# Mutations at the interface of a minibinder and a plant prolyl isomerase

The target was a peptidyl-prolyl cis-trans isomerase from flowering plants (Mesangiospermae), possibly a single domain of the protein. Its site combined hydrophobic and histidine side chains on strands with neighboring helices and loops bearing charged groups.

Target sequence: MGKDSKAKDSGAKGKGKQAAGGSEDGASKGKGKGGKGDGLGTCTYVKARHILCEKQSKINEAYKKLQEGWLDSGDKVPPAEFAKVAAAYSECPSGKKGGDLGWFPRGKMAGPFQEVAFNTPVGVTSAPFKSTHGYHIILSEGRKN

Starting 63-residue binder: SKEELYERFMFHEPDGMSDKDLRAGIRAAEALLSDPESAAELDDIERRFFRRALRLMRRALAR

Folding the sequences together gives this model.
């Protein structure tokens, strides 16, 4: 707990909740006010890469590569390495460009993809999540207004 | 074009699209996949992606 800037941890872990906010602040905060949601709500554009797979098992395989290489050690996934995994696993045409989606504005997308893209801090790789397009992993590469 | 269709599909979830936008997307996907010249320029990933996009938009329209 000590180094928890992360929330004082309500045990239960429940985790890092993302606070996406939704989660609530209740007793939470780690003062946190912070940490997690900082600035995310004011951004109007993000730059991101993604990996898209129709089947959950395939996106989980891609995620395992990212976990074994970086995330399990607490490291950020380097964009070039994310791009290699996207080229190998993604079923989206962007996979040939390392998953690069370029810059896109808030509001252009709807649903879970937008929520994850705009709530993932720069440099961070999301966990797998589902949209009507299939299963995704996102790497956030930039945010601007 | 395939870039416009890609952006239409990738940046909007089919279940949230209006029927008008679904019909336009379906027409664009059908044209891209059935015109011999444009279809010949699709690689396997692109072709599968747009076929799946077409299925998903058709499913959303039929709801």
């Amino acid at each position: 707990m000590g180094k928890d800037s992360k929330a004082k941890d309500s045990g239960a872990k429940g985790k890092g909740k993302q606070a996406a906010g939704g989660s609530e602040d209740g007793a939470s905060k780690g003062k946190g006010k912070g940490g997690k949601g900082d600035g995310l709500g004011t951004c109007t554009y993000v730059k991101a890469r993604h990996i898209l797979c129709e089947k959950q098992s395939k996106i989980n395989e891609a995620y395992k590569k990212l976990q074994e290489g970086w995330l399990d050690s607490g490291d950020k996934v380097p964009p070039a390495e994310f791009a290699k995994v996207a080229a190998a696993y993604s079923e989206c045409p962007s996979g040939k460009k390392g998953g690069d989606l370029g810059w896109f504005p808030r509001g252009k997308m709807a649903g879970p993809f937008q929520e994850v893209a705009f709530n993932t801090p720069v440099g961070v790789t999301s966990a797998p999540f589902k949209s009507t397009h299939g299963y995704h992993i996102i790497l956030s590469e930039g945010r601007k207004n | 074009s395939k870039e416009e269709l890609y952006e239409r599909f990738m940046f909007h979830e089919p279940d949230g699209m209006s029927d008008k936008d679904l019909r336009a997307g379906i027409r664009a996907a059908e044209a891209l996949l059935s015109d011999p010249e444009s279809a010949a320029e699709l690689d396997d990933i692109e072709r599968r992606f747009f076929r799946r996009a077409l299925r998903l938009m058709r499913r959303a329209l039929a709801r």

All structures were predicted, and every binding outcome was computed from their interfaces rather than measured.

On binder helix 1, Y6 lay against target C92 and P93, M10 against target H50 and H133, and F11 against target F104, K108 and M109. The following loop met target T132. Binder D43 and the helix 4 residues E46, F49 and R52 together covered target L52, E54, C92, P93 and K96. Each trial mutated the best binder so far, termed the parent, and was compared with it.

## Helix 1 and the adjoining loop

In trial 1, the E7R/M10A variant was predicted to bind worse. In the parent, E7 formed a salt bridge with target K108, and M10 rested on target H50 and H133. Alanine probably left that surface underfilled, but the variant could not be placed reliably, and neither mutation was tested alone.

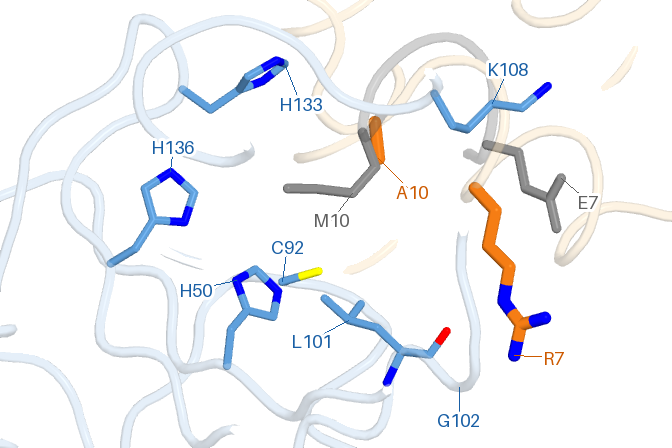
E7R/M10A near target H50, K108 and H133, with old side chains gray, new ones orange and target residues blue. In every panel, a dashed line is a polar contact in that particular model; the text goes by what most predictions agree on, which may be fewer bonds.

In trial 2, the D15N variant's modelled engagement likely remained steady. Asparagine lay against target T132 as aspartate had, suggesting that this loop contact did not need a negative charge. The parent was retained.

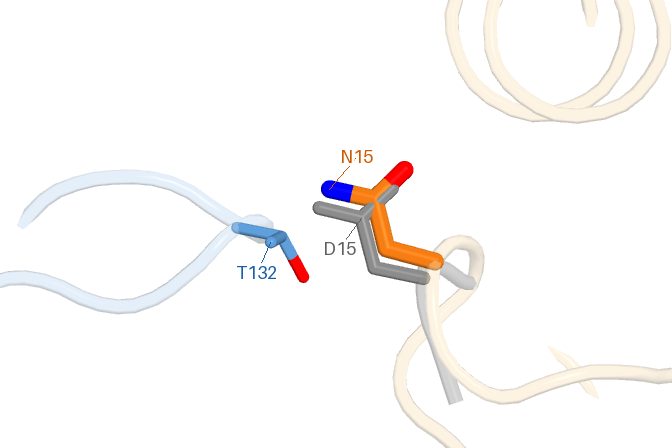
D15N beside target T132.

In trial 3, E7R/H12Y/R55K left computed affinity about unchanged and was not kept. R7 traded the salt bridge for a hydrogen bond to the target W103 backbone, Y12 met target G107, and K55 made no lasting contact. Binder M10 gained target F113, while binder F11 shifted from target K108 and M109 to L101 and F113. Gains and losses may have cancelled.

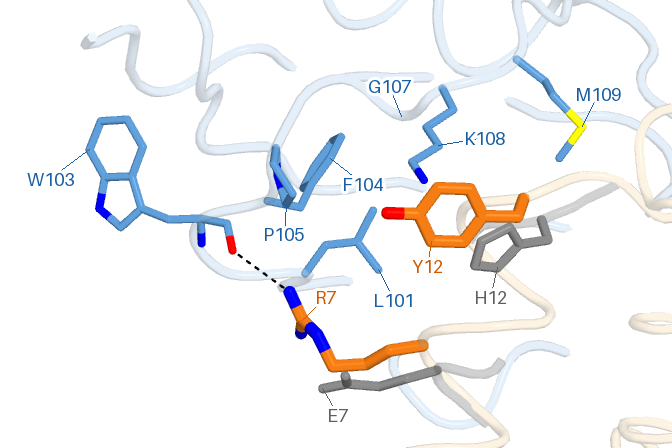
H12Y and E7R near target W103, G107 and K108.

Trial 4 tested H12S, and the prediction was about the same binding. Histidine had only grazed target K108 and H133, whereas S12 hydrogen-bonded through its backbone to target H133. That bond brought no evident advantage, and the parent stayed.

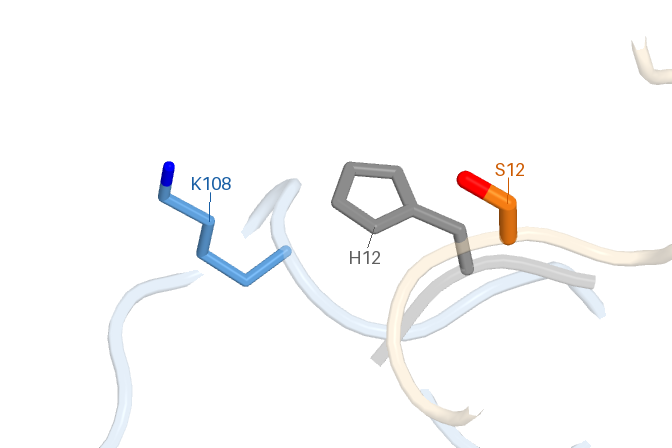
H12S beside target K108.

With E7Q/F11W in trial 5, the binder was predicted to grip about as well. Q7 lost the salt bridge, W11 preserved packing with target F104, K108 and M109, and binder M10 lost target H133. The patch apparently accommodated a larger aromatic ring, but neither mutation was kept.

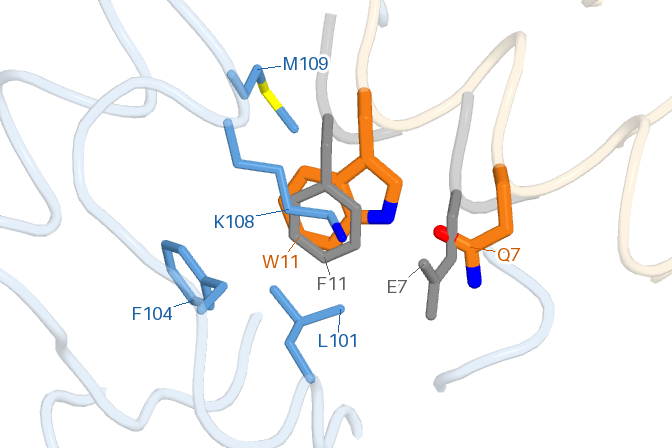
E7Q/F11W near target F104, K108 and M109.

## Helix 4 and the surface around target P93

In trial 6, the D15P/I45N variant was expected to bind more weakly than the parent. No dependable binding arrangement emerged. Binder D15 had contacted target T132, and I45 had skimmed target E91, C92 and P93. Proline may have constrained the loop, or asparagine, a poor helix former, may have unsettled helix 4.

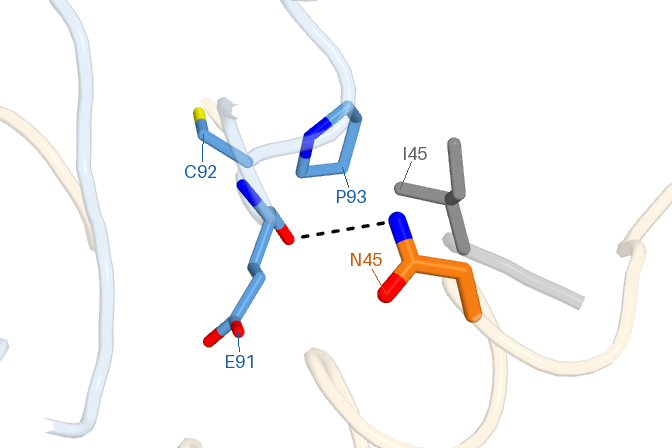
I45N near target E91, C92 and P93.

In trial 7, the F9Y/I45S/A62S variant bound worse in the model. Its placement was uncertain. In the parent, F9 packed against and hydrogen-bonded to target H133, while A62 had no steady partner. A small polar residue again replaced I45, although its effect could not be separated from the others.

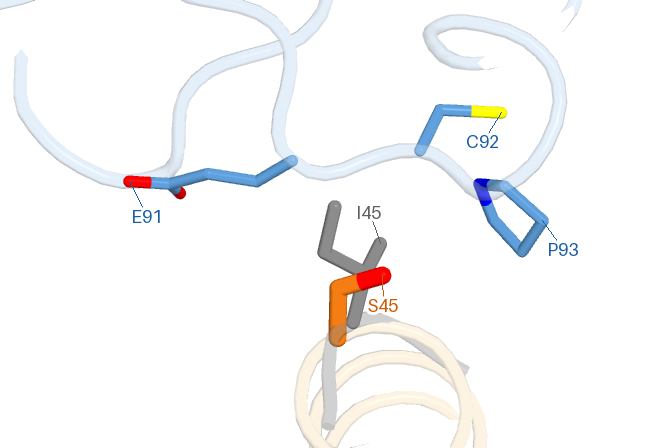
I45S near target E91, C92 and P93, with the variant superimposed on the parent's pose.

In trial 8, the Y6F/F49S variant's predicted engagement faded sharply. No convincing complex was obtained. Binder Y6 and F49 had both covered target C92 and P93, with F49 also reaching target L52. Losing the ring at position 49 was plausibly more disruptive than losing the hydroxyl at position 6, but neither was isolated.

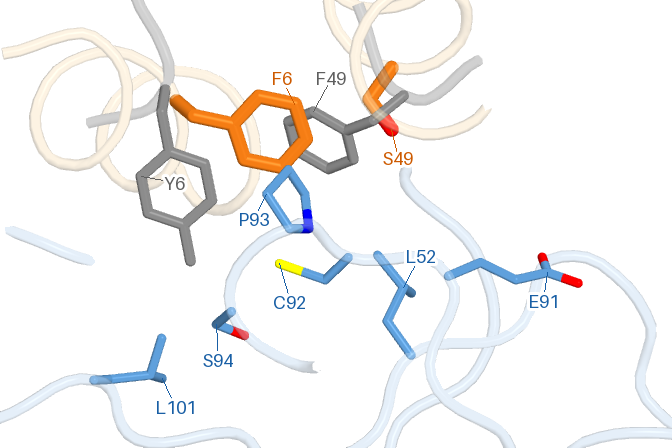
Y6F/F49S near target L52, C92 and P93.

In trial 9, E7D/E46Q lowered affinity in silico. The shorter D7 no longer reached target K108, and neutral Q46 stayed against target P93 but lost its salt bridge to target K96. Since position 7 had given up its bridge without net cost in trials 3 and 5, the lost charge at 46 seemed the likelier cause.

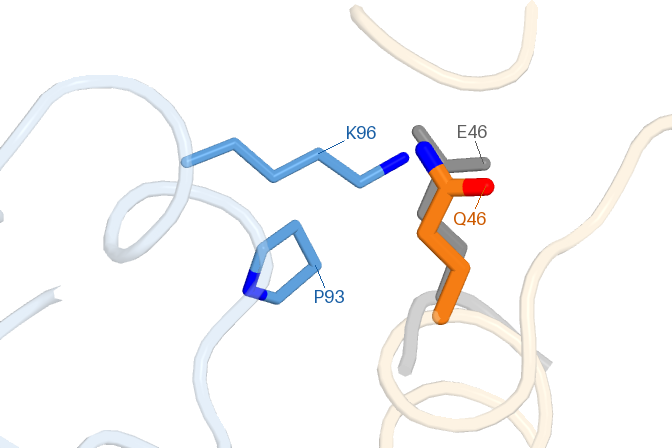
E46Q beside target P93 and K96.

Trial 10 tested H12Q/G16A/F49Y, and the prediction was better binding. Q12 gained a backbone hydrogen bond to target H133, A16 made no steady contact, and Y49 kept an aromatic ring on target L52, C92 and P93. Binder M10 lost target H133. Because S12 had made the same bond without benefit, the contacts did not clearly explain the gain. This variant became the parent.

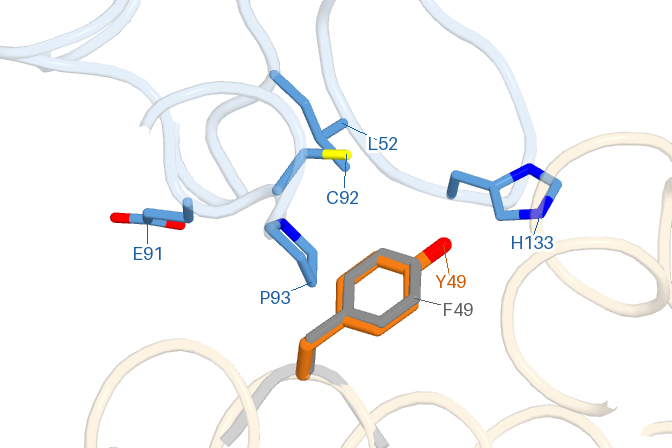
F49Y near target L52, C92 and P93.

## The target's strands and H133 loop

With L5M/Y6E/M10L in trial 11, the binder's modelled grip was worse. M5 stayed out of contact, and L10 reached target L101 and M109 as well as H50. E6 kept target P93 but lost C92. Replacing a ring with a carboxylate on this nonpolar patch may have outweighed any benefit from leucine.

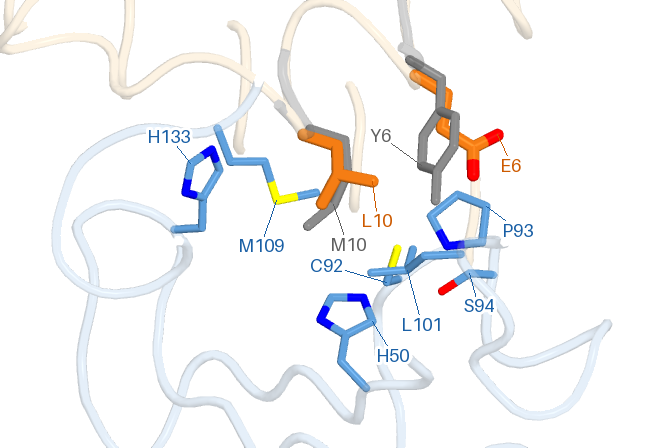
M10L and Y6E near target H50, C92, P93 and L101.

In trial 12, F11Y/D43Y/R52H was expected to weaken binding greatly. The variant could not be positioned with confidence. In the parent, D43 and R52 formed salt bridges with target K96 and E54, respectively, which tyrosine and a mostly neutral histidine were unlikely to reproduce. Y11 also added a hydroxyl where F11 had met target F104 and M109. Any of these could have contributed.

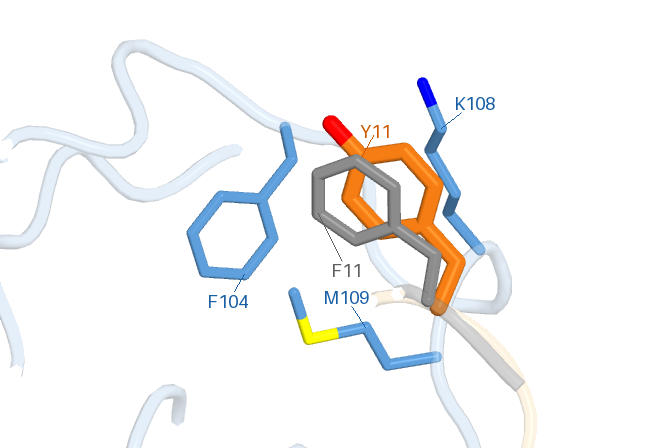
F11Y near target F104, K108 and M109, with the variant superimposed on the parent's pose.

In trial 13, the E7R/M10L variant was predicted to bind far better. E7 had no steady contact in this parent, whereas R7 hydrogen-bonded to the target L101 backbone. L10 kept target H50, added packing with target L101 and H133, and bonded to the latter through its backbone. Binder E3 gained a salt bridge to target K97, and binder Y6 reached target S94. Less favorably, binder K2 approached the like-charged target K96, F11 lost target K108, and E13 lost its bond to the target T132 backbone.

Both mutations had appeared in earlier combinations without a gain. Here, branched leucine and the long hydrogen-bond donor arginine may together have seated helix 1 better. Both were carried forward.

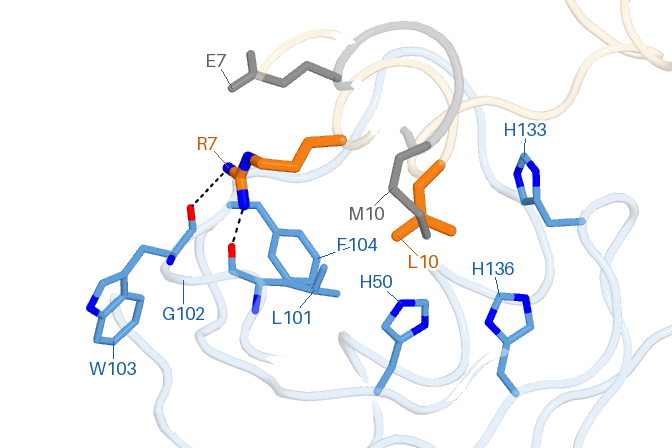
E7R/M10L near target H50, L101 and H133.

In trial 14, the F9Y/I45T/R52K variant's computed engagement fell steeply. Y9 added a backbone bond to target H133, and T45 still met target E91. K52, however, lost arginine's packing and salt bridge with target E54, and binder Q12 lost its bond to target H133. Positive charge alone may not have replaced arginine's reach and geometry, although the other mutations could share responsibility.

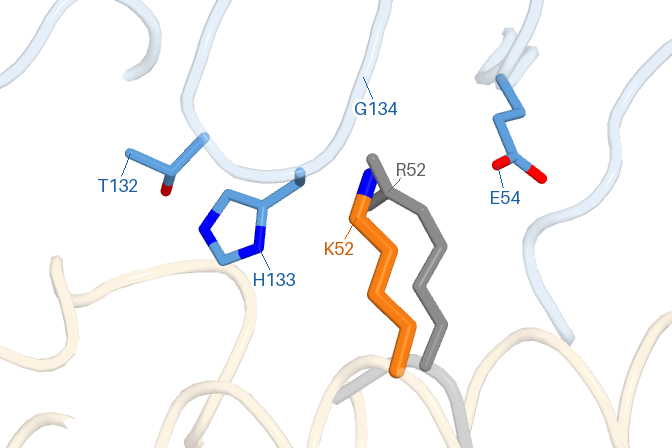
R52K near target E54, T132 and H133.

In trial 15, P14Q raised affinity in silico. Proline had only brushed target T132 and H133, whereas glutamine hydrogen-bonded to both, and binder E13 regained its bond to the target T132 backbone. A more flexible residue able to donate hydrogen bonds apparently suited this polar loop. This single mutant became the parent.

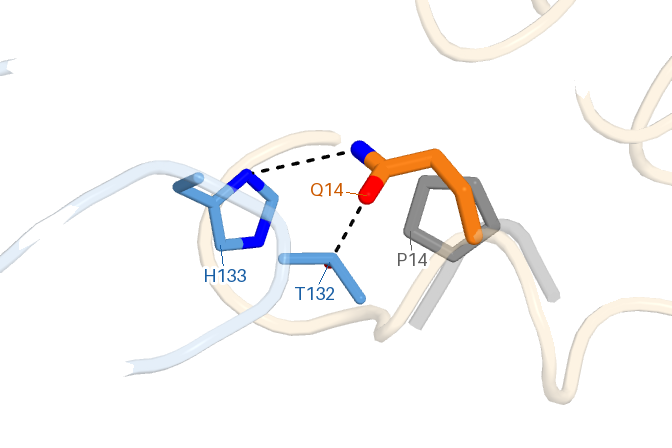
P14Q beside target T132 and H133.

## The contact face of helix 1

Trial 16 tested R7Y/F11I, and the prediction was far worse binding. The model offered no trustworthy complex. R7 had bonded to the backbone of target L101 and W103, and F11 had lain against target F104 and F113. Tyrosine probably could not reproduce those bonds, and isoleucine may have fitted the aromatic patch poorly.

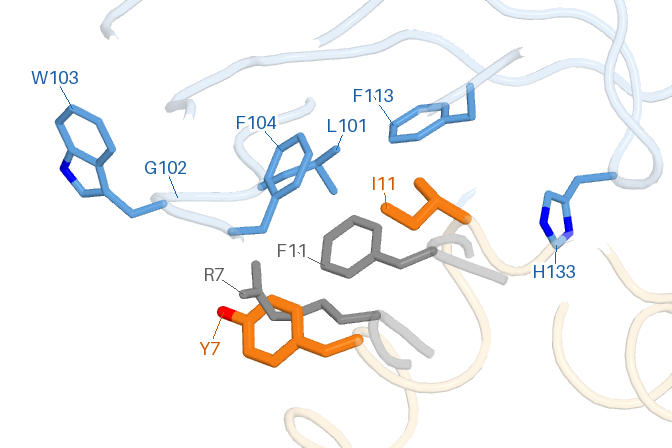
R7Y/F11I near target L101, W103, F104 and F113, with the variant superimposed on the parent's pose.

With R7A/F9Y/Y49F in trial 17, the predicted grip was much worse. A7 lost arginine's bonds to the target backbone, while binder E3 and Y6 lost target K97 and S94, respectively. Y9 added packing against target H133, and F49 exchanged target L52 for C92. The losses suggested that R7 anchored helix 1, though F9Y also appeared only in variants that fared worse.

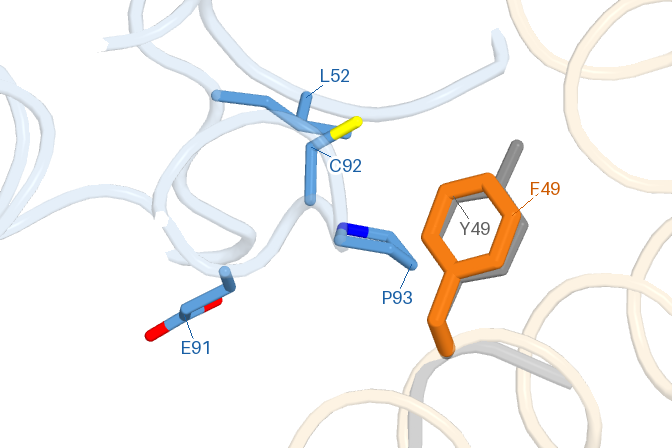
Y49F near target L52, C92 and P93, with the parent superimposed on the variant's pose.

In trial 18, the Y6I variant was expected to bind more weakly than the parent. Tyrosine had spanned target C92, P93 and S94, but isoleucine reached only P93. Binder I45 gained target P93, yet R7, L10 and E13 lost interactions with target W103, H133 and T132, respectively. Hydrophobicity alone seemed insufficient to replace the broad ring.

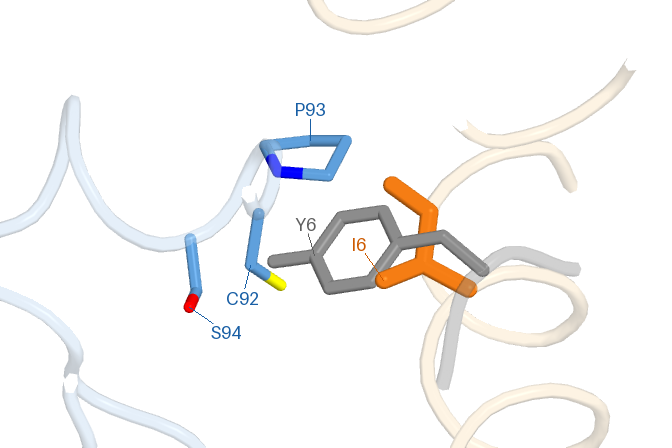
Y6I near target C92, P93 and S94.

## The whole interface

The best design came from trial 15 and carried E7R/M10L/H12Q/P14Q/G16A/F49Y. Its interface was modelled with confidence, and it was predicted to bind far better than the starting binder.

Final sequence: SKEELYRRFLFQEQDAMSDKDLRAGIRAAEALLSDPESAAELDDIERRYFRRALRLMRRALAR

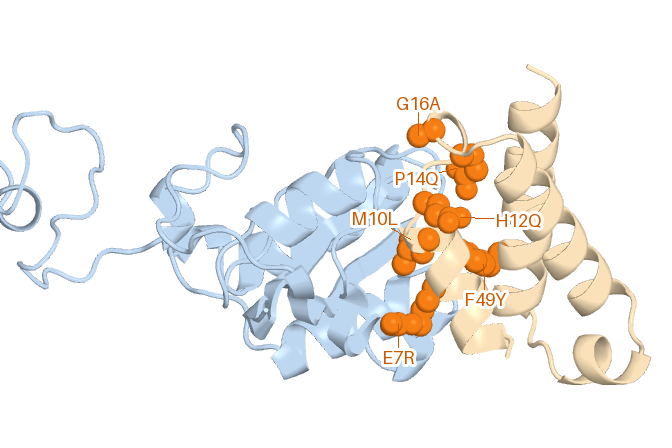
The final complex, with the target pale blue, the binder pale orange and side chains differing from the start as orange spheres.

On binder helix 1, the predictions favored tyrosine at 6 over target P93, arginine at 7 against the backbone of target L101 and W103, leucine at 10 beside target H50, and an aromatic ring at 11 against target F104. In the loop, they favored hydrogen bonding to target T132 and H133, most clearly from glutamine at 14. Around helix 4, they favored acids at 43 and 46 for target K96, an aromatic ring at 49 for target L52 and P93, and arginine at 52 for target E54.

The predictions disfavored variants that removed the rings at 6, 11 or 49, replaced R7 or R52, shortened position 10 to alanine, neutralized 43 or 46, made 45 polar, or put tyrosine at 9. Only the benefit of P14Q and the cost of Y6I were isolated by single mutations, so the other preferences remained inferences from combined changes.